The target was Arabidopsis thaliana protein LURP-one-related 7: MADSETPYHPDPEDLRRIPVDLFASKKLPGLSSGDLGFADSSEHLVFILRKSSSSLKSLLDSSGVPLFSISRLHNGVWELHKGDVEKRKDLVLTVKRTSKRFSKTESEVSFAGESSENLVIKGVPFQKSCTIYSQDSIVAQTSLMYKLRQIYVGRSKFRLTIFPGSIDHSLVVAMVAIFLQG

The starting binder was a nanobody: ELQLVESGGGLVQAGGSLTVSCAASGFTFDDYVMGWSRQAPGKERELVAGITSGGSTYYADTVKGRFTISRDNAKNTLYLQMNSLKPEDTAMYYCAADQYYDSSGWEYFDYWGQGTQVTVSG

Backbone model:
């Protein structure tokens, strides 16, 4: 079938129909000390998580440009705003814990505005275990990277797999970052 | 320099309770994932309990329902409340810290204390 002039034909853009892996690590080329990087399979940075304080973090793109600020309210609810921590813009979403039983945690994501469907996050934050659901469908899931006991590869803390869908990858990374820290 | 100092260990009778503490200095405590590991004579170290910077917890099956991990960020202190103690809980208890915990095992924590001995008799 010949493709039209639109970007929907089967070439690099169709690769969005397969899962995308990001690898979280503190030790990546170009990453500043103290940051957590999210890299592609070639170890090129895609997102950077940077802490400003215990309750305030920034999600940055690979060039260090602020995408979102992440803040924890006193009641334990987390907010995601567009922009830098000092020049916050619109509220994008909130995340709140809805259940905690021993090690298992559930949280709910509520998008700003009235029309968006809530997401549910389930997992064990301490073990970097996190699955994001939209109703019955999986949006994204973390998995652990194996390391040999005596030989470290010196790589990722965990892998984040983002399944094909309409949710922006930067939002998925922000939700994972929120859930895994607390 | 990051330092972790455990205290509160001692001798306790089976069925008793004990709280061990870990005082932390040299870093922003609130940002760290903290944990307790233990090592009994002749055994490998075991991750007993963990707590994220946001307060989510983890417990090994061997201690669920008996042990409680908690943190006081104002005092930079980590606690482990141990109830219904058994002789098999006898071990050196170590405090550990990591900014981004790798859950593949306790040997991947970046920082460790020197330990406090807990001995359960009887």
């Amino acid at each position: 079938m010949a493709d039209s002039e639109t970007p929907y034909h089967p070439d690099p853009e169709d690769l969005r129909r397969i899962p995308v892996d990001l690898f979280a690590s503190k030790k990546l080329p170009g990453l500043s000390s103290g940051d957590l990087g999210f890299a592609d399979s070639s170890e090129h940075l895609v997102f950077i998580l940077r802490k400003s304080s215990s309750s305030l973090k920034s999600l940055l793109d690979s060039s260090g440009v602020p995408l979102f600020s992440i803040s924890r309210l006193h009641n334990g609810v987390w907010e995601l705003h567009k922009g830098d921590v000092e020049k916050r813009k619109d509220l994008v979403l909130t995340v709140k814990r809805t259940s905690k039983r021993f090690s298992k945690t559930e949280s709910e994501v509520s998008f700003a505005g009235e029309s968006s469907e809530n997401l549910v996050i389930k997992g064990v934050p301490f073990q970097k275990s996190c699955t994001i659901y939209s109703q019955d469908s999986i949006v994204a899931q973390t998995s652990l990277m194996y390391k040999l006991r005596q030989i470290y590869v010196g790589r990722s803390k965990f892998r984040l797999t983002i399944f094909p869908g309409s949710i922006d990858h930067s939002l998925v990374v922000a939700m994972v970052a929120i859930f895994l820290q607390g | 320099e990051l330092q972790l100092v455990e205290s509160g260990g001692g001798l306790v009778q089976a069925g008793g309770s004990l709280t061990v503490s870990c005082a932390a200095s040299g870093f922003t405590f609130d940002d760290y994932v903290m944990g307790w590991s233990r090592q009994a004579p002749g055994k490998e170290r075991e991750l007993v309990a963990g707590i994220t910077s946001g307060g989510s917890t983890y417990y090994a099956d061997t201690v669920k329902g008996r042990f409680t991990i908690s943190r006081d960020n104002a005092k930079n202190t980590l606690y482990l409340q141990m109830n219904s103690l058994k002789p098999e809980d006898t071990a050196m208890y170590y405090c550990a810290a990591d900014q981004y915990y790798d859950s593949s095992g306790w040997e991947y924590f970046d920082y460790w204390g020197q330990g406090t001995q807990v001995t359960v008799s009887g």

The target site combined hydrophobic residues (Leu36, Leu49, Phe126, Phe158, Ala177, Leu180) with basic ones (Lys26, Lys51, Lys57, Arg72, Lys128). Numbering runs sequentially along each chain, not by an antibody scheme. Nothing was measured; all structures and binding outcomes were computed.

### Trial 1: positions 33 and 100

Alanine went in place of Val33 in CDR1, and phenylalanine in place of Tyr100 in CDR3. The starting design had no reliable pose to read contacts from. Predicted binding was about preserved. The pose remained uncertain, and the start stayed the current lead.

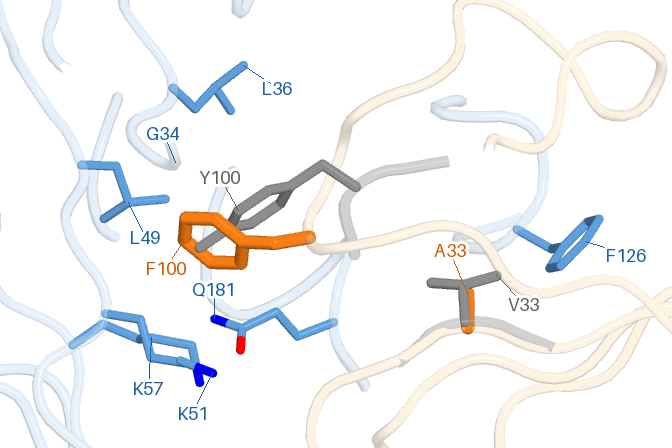
Ala33 and Phe100 (orange), with the old side chains overlaid (gray), near target Leu36, Leu49 and Phe126 (blue). Here and below, any dashes link polar atoms that lie close in one sampled model; the text counts only contacts that most of the models share.

### Trial 2: position 56

Tryptophan went in place of Ser56 in CDR2, whose contacts were unknown. Carrying it, the binder was predicted to bind as poorly as the current lead, again without settling on the target.

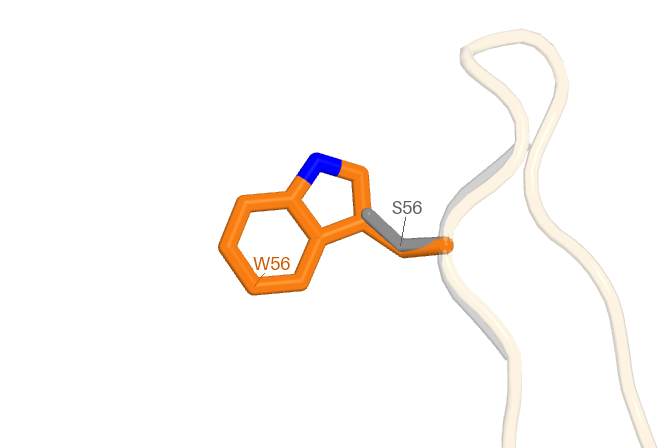
Trp56 overlaid on the old serine, with no target residue close enough to draw.

### Trial 3: positions 33, 100 and 101

Alanine replaced Val33, leucine Tyr100 and phenylalanine Tyr101, none of which had assignable contacts. Against the current lead, the computed outcome was a wash, with no trustworthy pose to interpret.

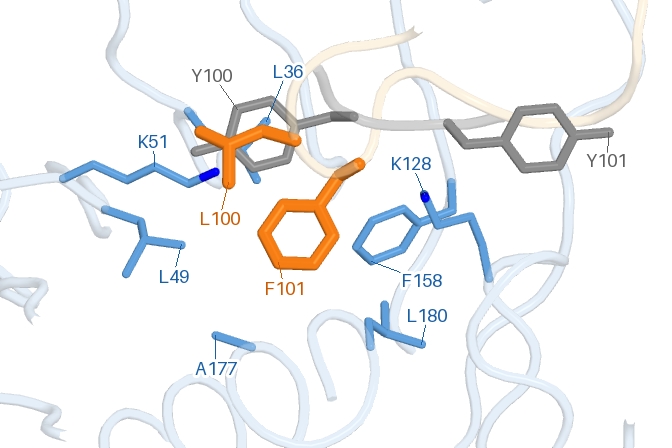
Leu100 and Phe101 overlaid on the old tyrosines, near target Leu36, Leu49 and Phe158.

### Trial 4: positions 33 and 101

Alanine in place of Val33 and phenylalanine in place of Tyr101 were tried on the same unplaced binder, keeping Tyr100. The model estimated that binding stayed just as poor. The pose was still unresolved.

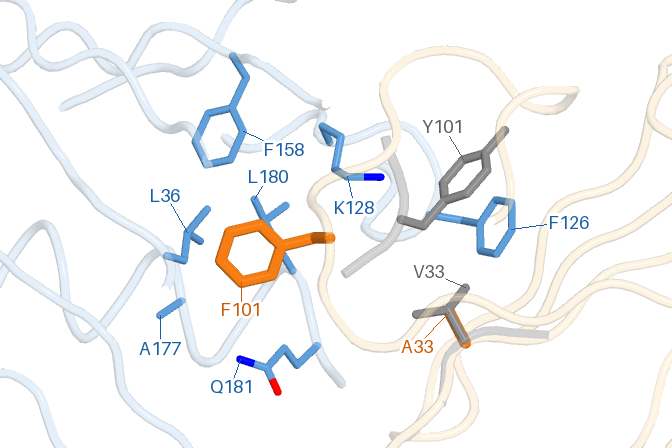
Ala33 and Phe101 overlaid on the old residues, near target Phe126, Phe158 and Leu180.

### Trial 5: positions 33 and 55

Alanine in place of Val33 came with aspartate in place of Gly55 in CDR2; neither old residue had known partners. In sum, the prediction was a large improvement, and this became the current lead.

A defined pose appeared, with Ala33 grazing target Phe126 and the Asp55 backbone hydrogen-bonding to target Lys100. Ala33 had not helped in earlier combinations, so an acid near this basic surface may have mattered, alone or together with it.

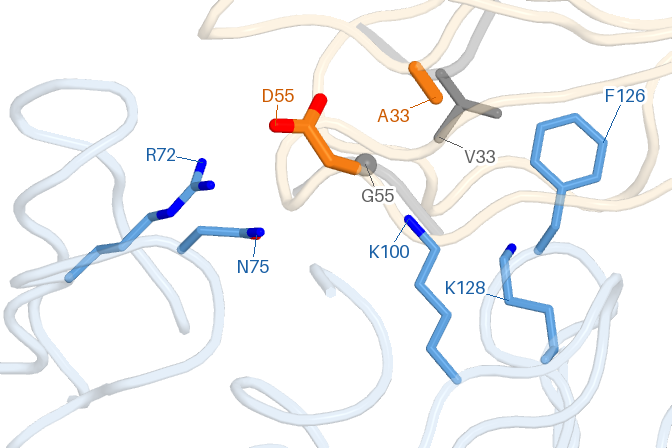
The Ala33 and Asp55 mutations, with target Arg72, Lys100 and Phe126.

### Trial 6: positions 55, 62 and 64

Glycine went back in place of Asp55, the partner of target Lys100. In the framework, serine replaced Thr62, which had no lasting contact, and glutamate replaced Lys64, which rested on target Phe102. The predicted hold loosened, and the mutations were dropped.

The pose became uncertain again. Losing either Asp55 or the Lys64 packing could have been responsible.

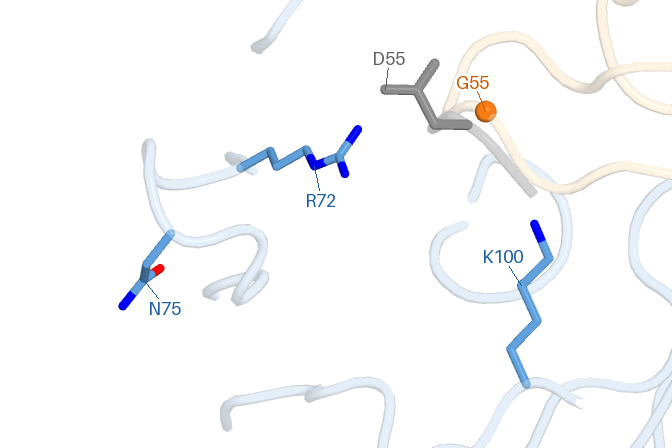
Glycine in place of Asp55, near target Arg72, Asn75 and Lys100.

### Trial 7: positions 53, 100 and 102

Glutamate replaced Ser53 in CDR2, whose backbone bonded to target Arg72. Tryptophan replaced Tyr100, which lay against target Lys26, Gly34, Asp35, Leu36 and Lys51. Glycine replaced Asp102, which touched target Leu36 and formed a salt bridge with Lys26. Predicted binding was greatly improved, giving a new lead.

Glu53 formed salt bridges with target Lys57 and Arg72. Trp100 kept the tyrosine's hydrogen bond to the target Gly34 backbone and also reached Leu49, Arg50, Lys57 and Gln181, while Gly102 only brushed target Lys128. Broader packing and charge pairing were plausible causes, but were not separated.

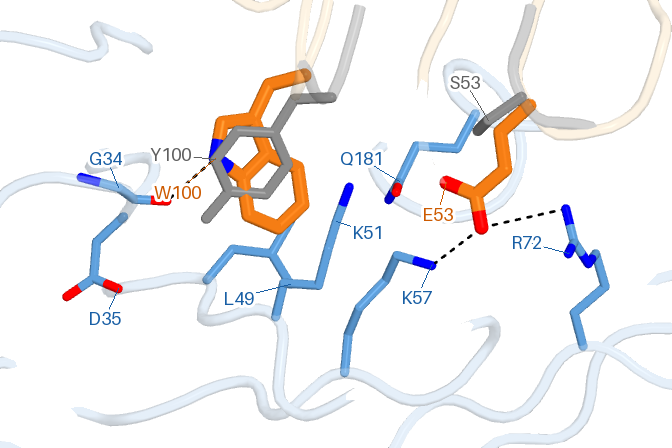
The Trp100 and Glu53 mutations, with target Gly34, Leu49, Lys57 and Arg72.

### Trial 8: positions 53, 55, 100, 101 and 103

Serine, glycine and tyrosine returned in place of Glu53, Asp55 and Trp100, which made the contacts just described. Phenylalanine replaced Tyr101 and glutamate replaced Ser103, CDR3 residues that had only skimmed the target around Lys128. Carrying all five, the binder was predicted to bind slightly better than the current lead, and succeeded it.

Phe101 nestled among target Leu36, Leu49, Phe158, Ala177 and Leu180, and Glu103 paired with target Lys26. Gly55 retained the backbone bond to target Lys100, so that bond needed no aspartate. Removing the hydroxyl at 101 probably let the ring enter the hydrophobic patch, perhaps offsetting the reversions, though it had not sufficed in trials 3 and 4.

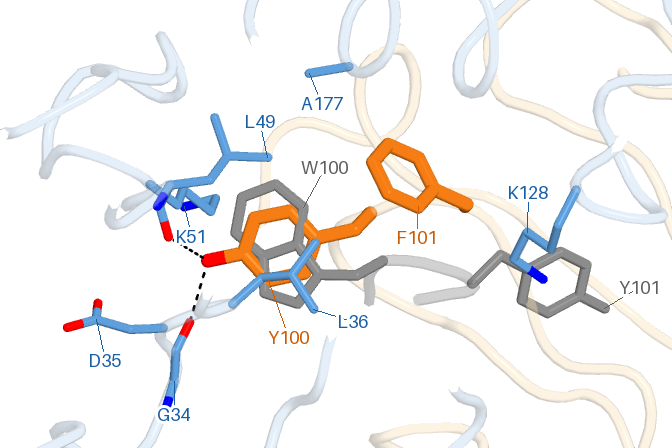
The Tyr100 and Phe101 mutations, with target Leu36, Leu49 and Ala177.

### Trial 9: position 107

Glutamine went in place of Glu107, a CDR3 residue without a stable target contact. Compared with the current lead, the modelled result was a wash, and it was not kept. Gln107 found no partner either, which may explain the indifference.

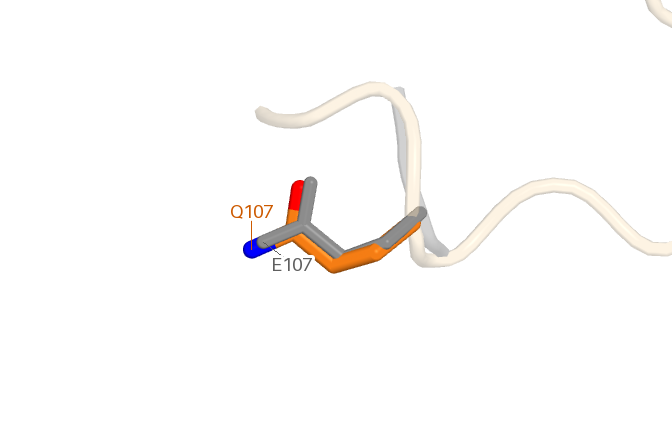
Gln107 overlaid on the old glutamate, with no target residue in drawing range.

### Trial 10: position 100

Leucine went in place of Tyr100, which hydrogen-bonded to the backbones of target Gly34 and Leu49 and leaned on Asp35, Leu36 and Lys57. The model estimated that this sharply diminished binding, so tyrosine stayed.

Leu100 touched only target Gln181, and the pose shifted, breaking binder backbone bonds to target Arg72. Leucine has neither a broad ring nor a side-chain hydrogen-bond donor, features that likely let tyrosine and tryptophan anchor the loop.

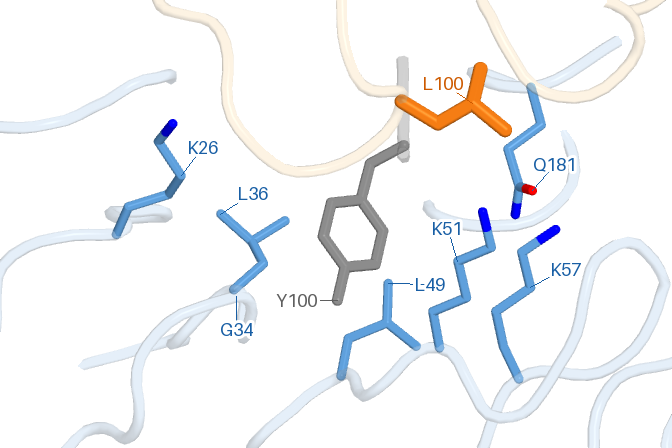
Leucine in place of Tyr100, with target Gly34, Leu49 and Gln181.

### Trial 11: positions 100, 103 and 107

Tryptophan replaced Tyr100, the partner of target Gly34 and Leu49. Threonine replaced Glu103, which contacted target Lys26 and Ser156, and glutamine replaced the unengaged Glu107. The predicted verdict was an improvement, and all three were carried forward.

Trp100 kept the bond to target Gly34 and added packing against Lys26, Arg50 and Lys51. Thr103 gave up the salt bridge but bonded backbone to backbone with target Phe126. Elsewhere, binder Asp31 paired with target Lys57. The larger ring may have helped, though it was never tested alone.

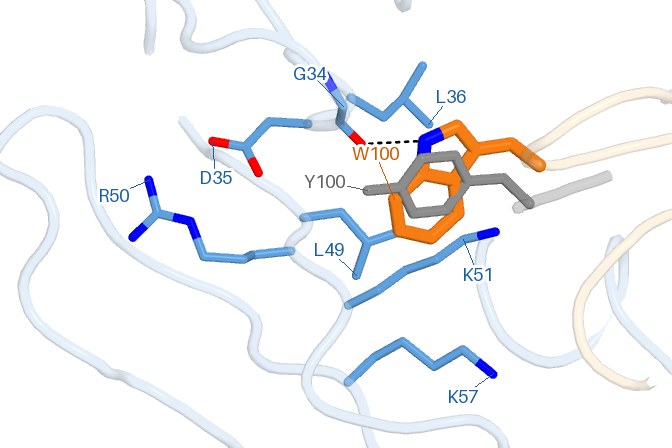
Tryptophan in place of Tyr100, with target Gly34, Leu36, Arg50 and Lys51.

### Trial 12: position 107

Glutamate went back in place of Gln107, which had no regular partner. The computed hold loosened slightly, so glutamine stayed.

Glu107 just reached target Gly154, while binder Ser56 lost its bond to target Arg97. The local contacts did not explain the dip; taken with trial 9, any preference for glutamine looked small and dependent on context.

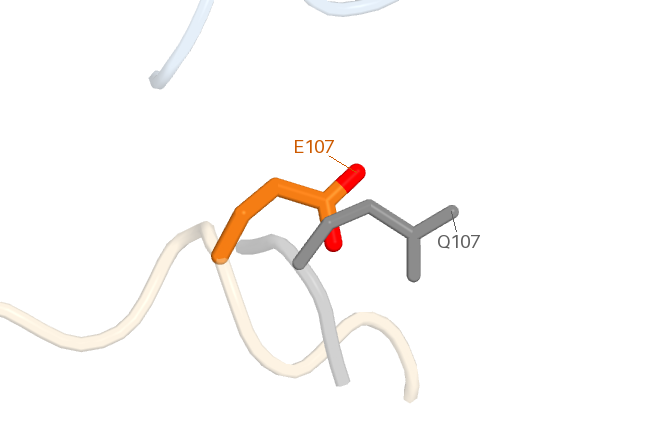
Glutamate in place of Gln107, with no target residue near enough to show.

### Trial 13: positions 35 and 53

Alanine replaced Gly35 in CDR1, which made no consistent contact. Glutamate replaced Ser53, which hydrogen-bonded to target Arg72 and Gln181. Predicted binding was essentially preserved, and the current lead stood.

Ala35 grazed target Phe126. Glu53 gained a salt bridge to target Lys57 but lost the Arg72 bond, possibly an even trade.

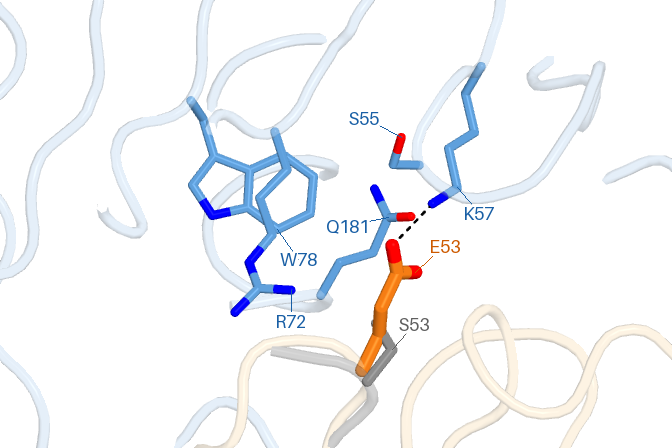
Glutamate in place of binder Ser53, with target Lys57, Arg72 and Gln181.

### Trial 14: positions 35 and 103

Alanine again replaced the unengaged Gly35, with serine in place of Thr103, whose backbone bonded to target Phe126. Carrying these, the binder was expected to bind like the current lead, which was retained.

Ala35 again made only glancing contact. Binder Ser103 kept the backbone bond, suggesting that threonine's methyl group mattered little.

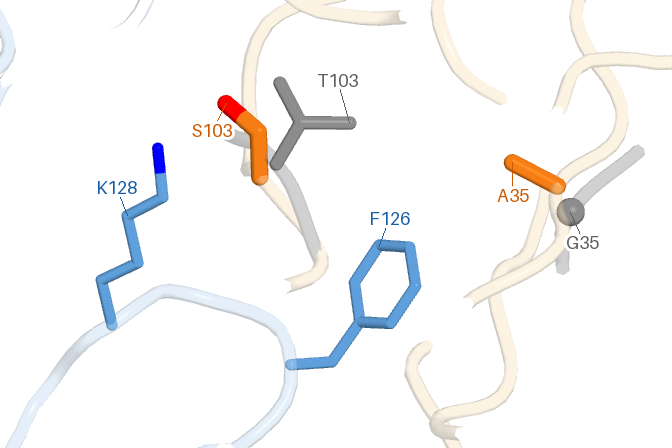
The Ser103 and Ala35 mutations, with target Phe126 and Lys128.

### The final design and what the target wanted

The best design came from trial 11: ELQLVESGGGLVQAGGSLTVSCAASGFTFDDYAMGWSRQAPGKERELVAGITSGGSTYYADTVKGRFTISRDNAKNTLYLQMNSLKPEDTAMYYCAADQWFGTSGWQYFDYWGQGTQVTVSG

It differed from the start by Ala33, Trp100, Phe101, Gly102, Thr103 and Gln107, and had far better predicted binding and a confidently modelled interface.

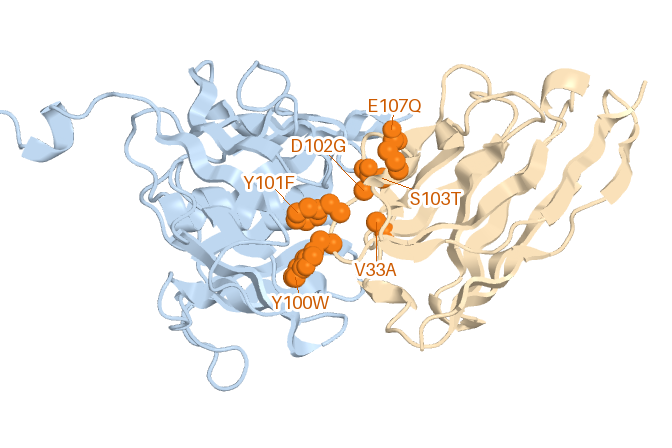
The final complex, with the target pale blue, the binder pale orange and the mutated side chains as orange spheres.

The predictions favored neighboring aromatics in CDR3. Position 100 suited a large ring able to donate a hydrogen bond to target Gly34, with tryptophan in the best design and tyrosine also workable. Position 101 suited phenylalanine, against target Leu36, Phe158, Ala177 and Leu180.

Around them, binder acids met target lysines: Asp31 paired with Lys51 and Lys57, and Asp98 and Asp110 with Lys26, though none of these acids was varied. CDR2 residues 52 to 54 hydrogen-bonded to target Gln181, while binder positions 53 and 103 made backbone bonds and tolerated more than one side chain.

The predictions argued most clearly against leucine at 100. They also gave no support to adding acids indiscriminately: despite the basic site, glutamate at 53 or 107 did not improve the final design.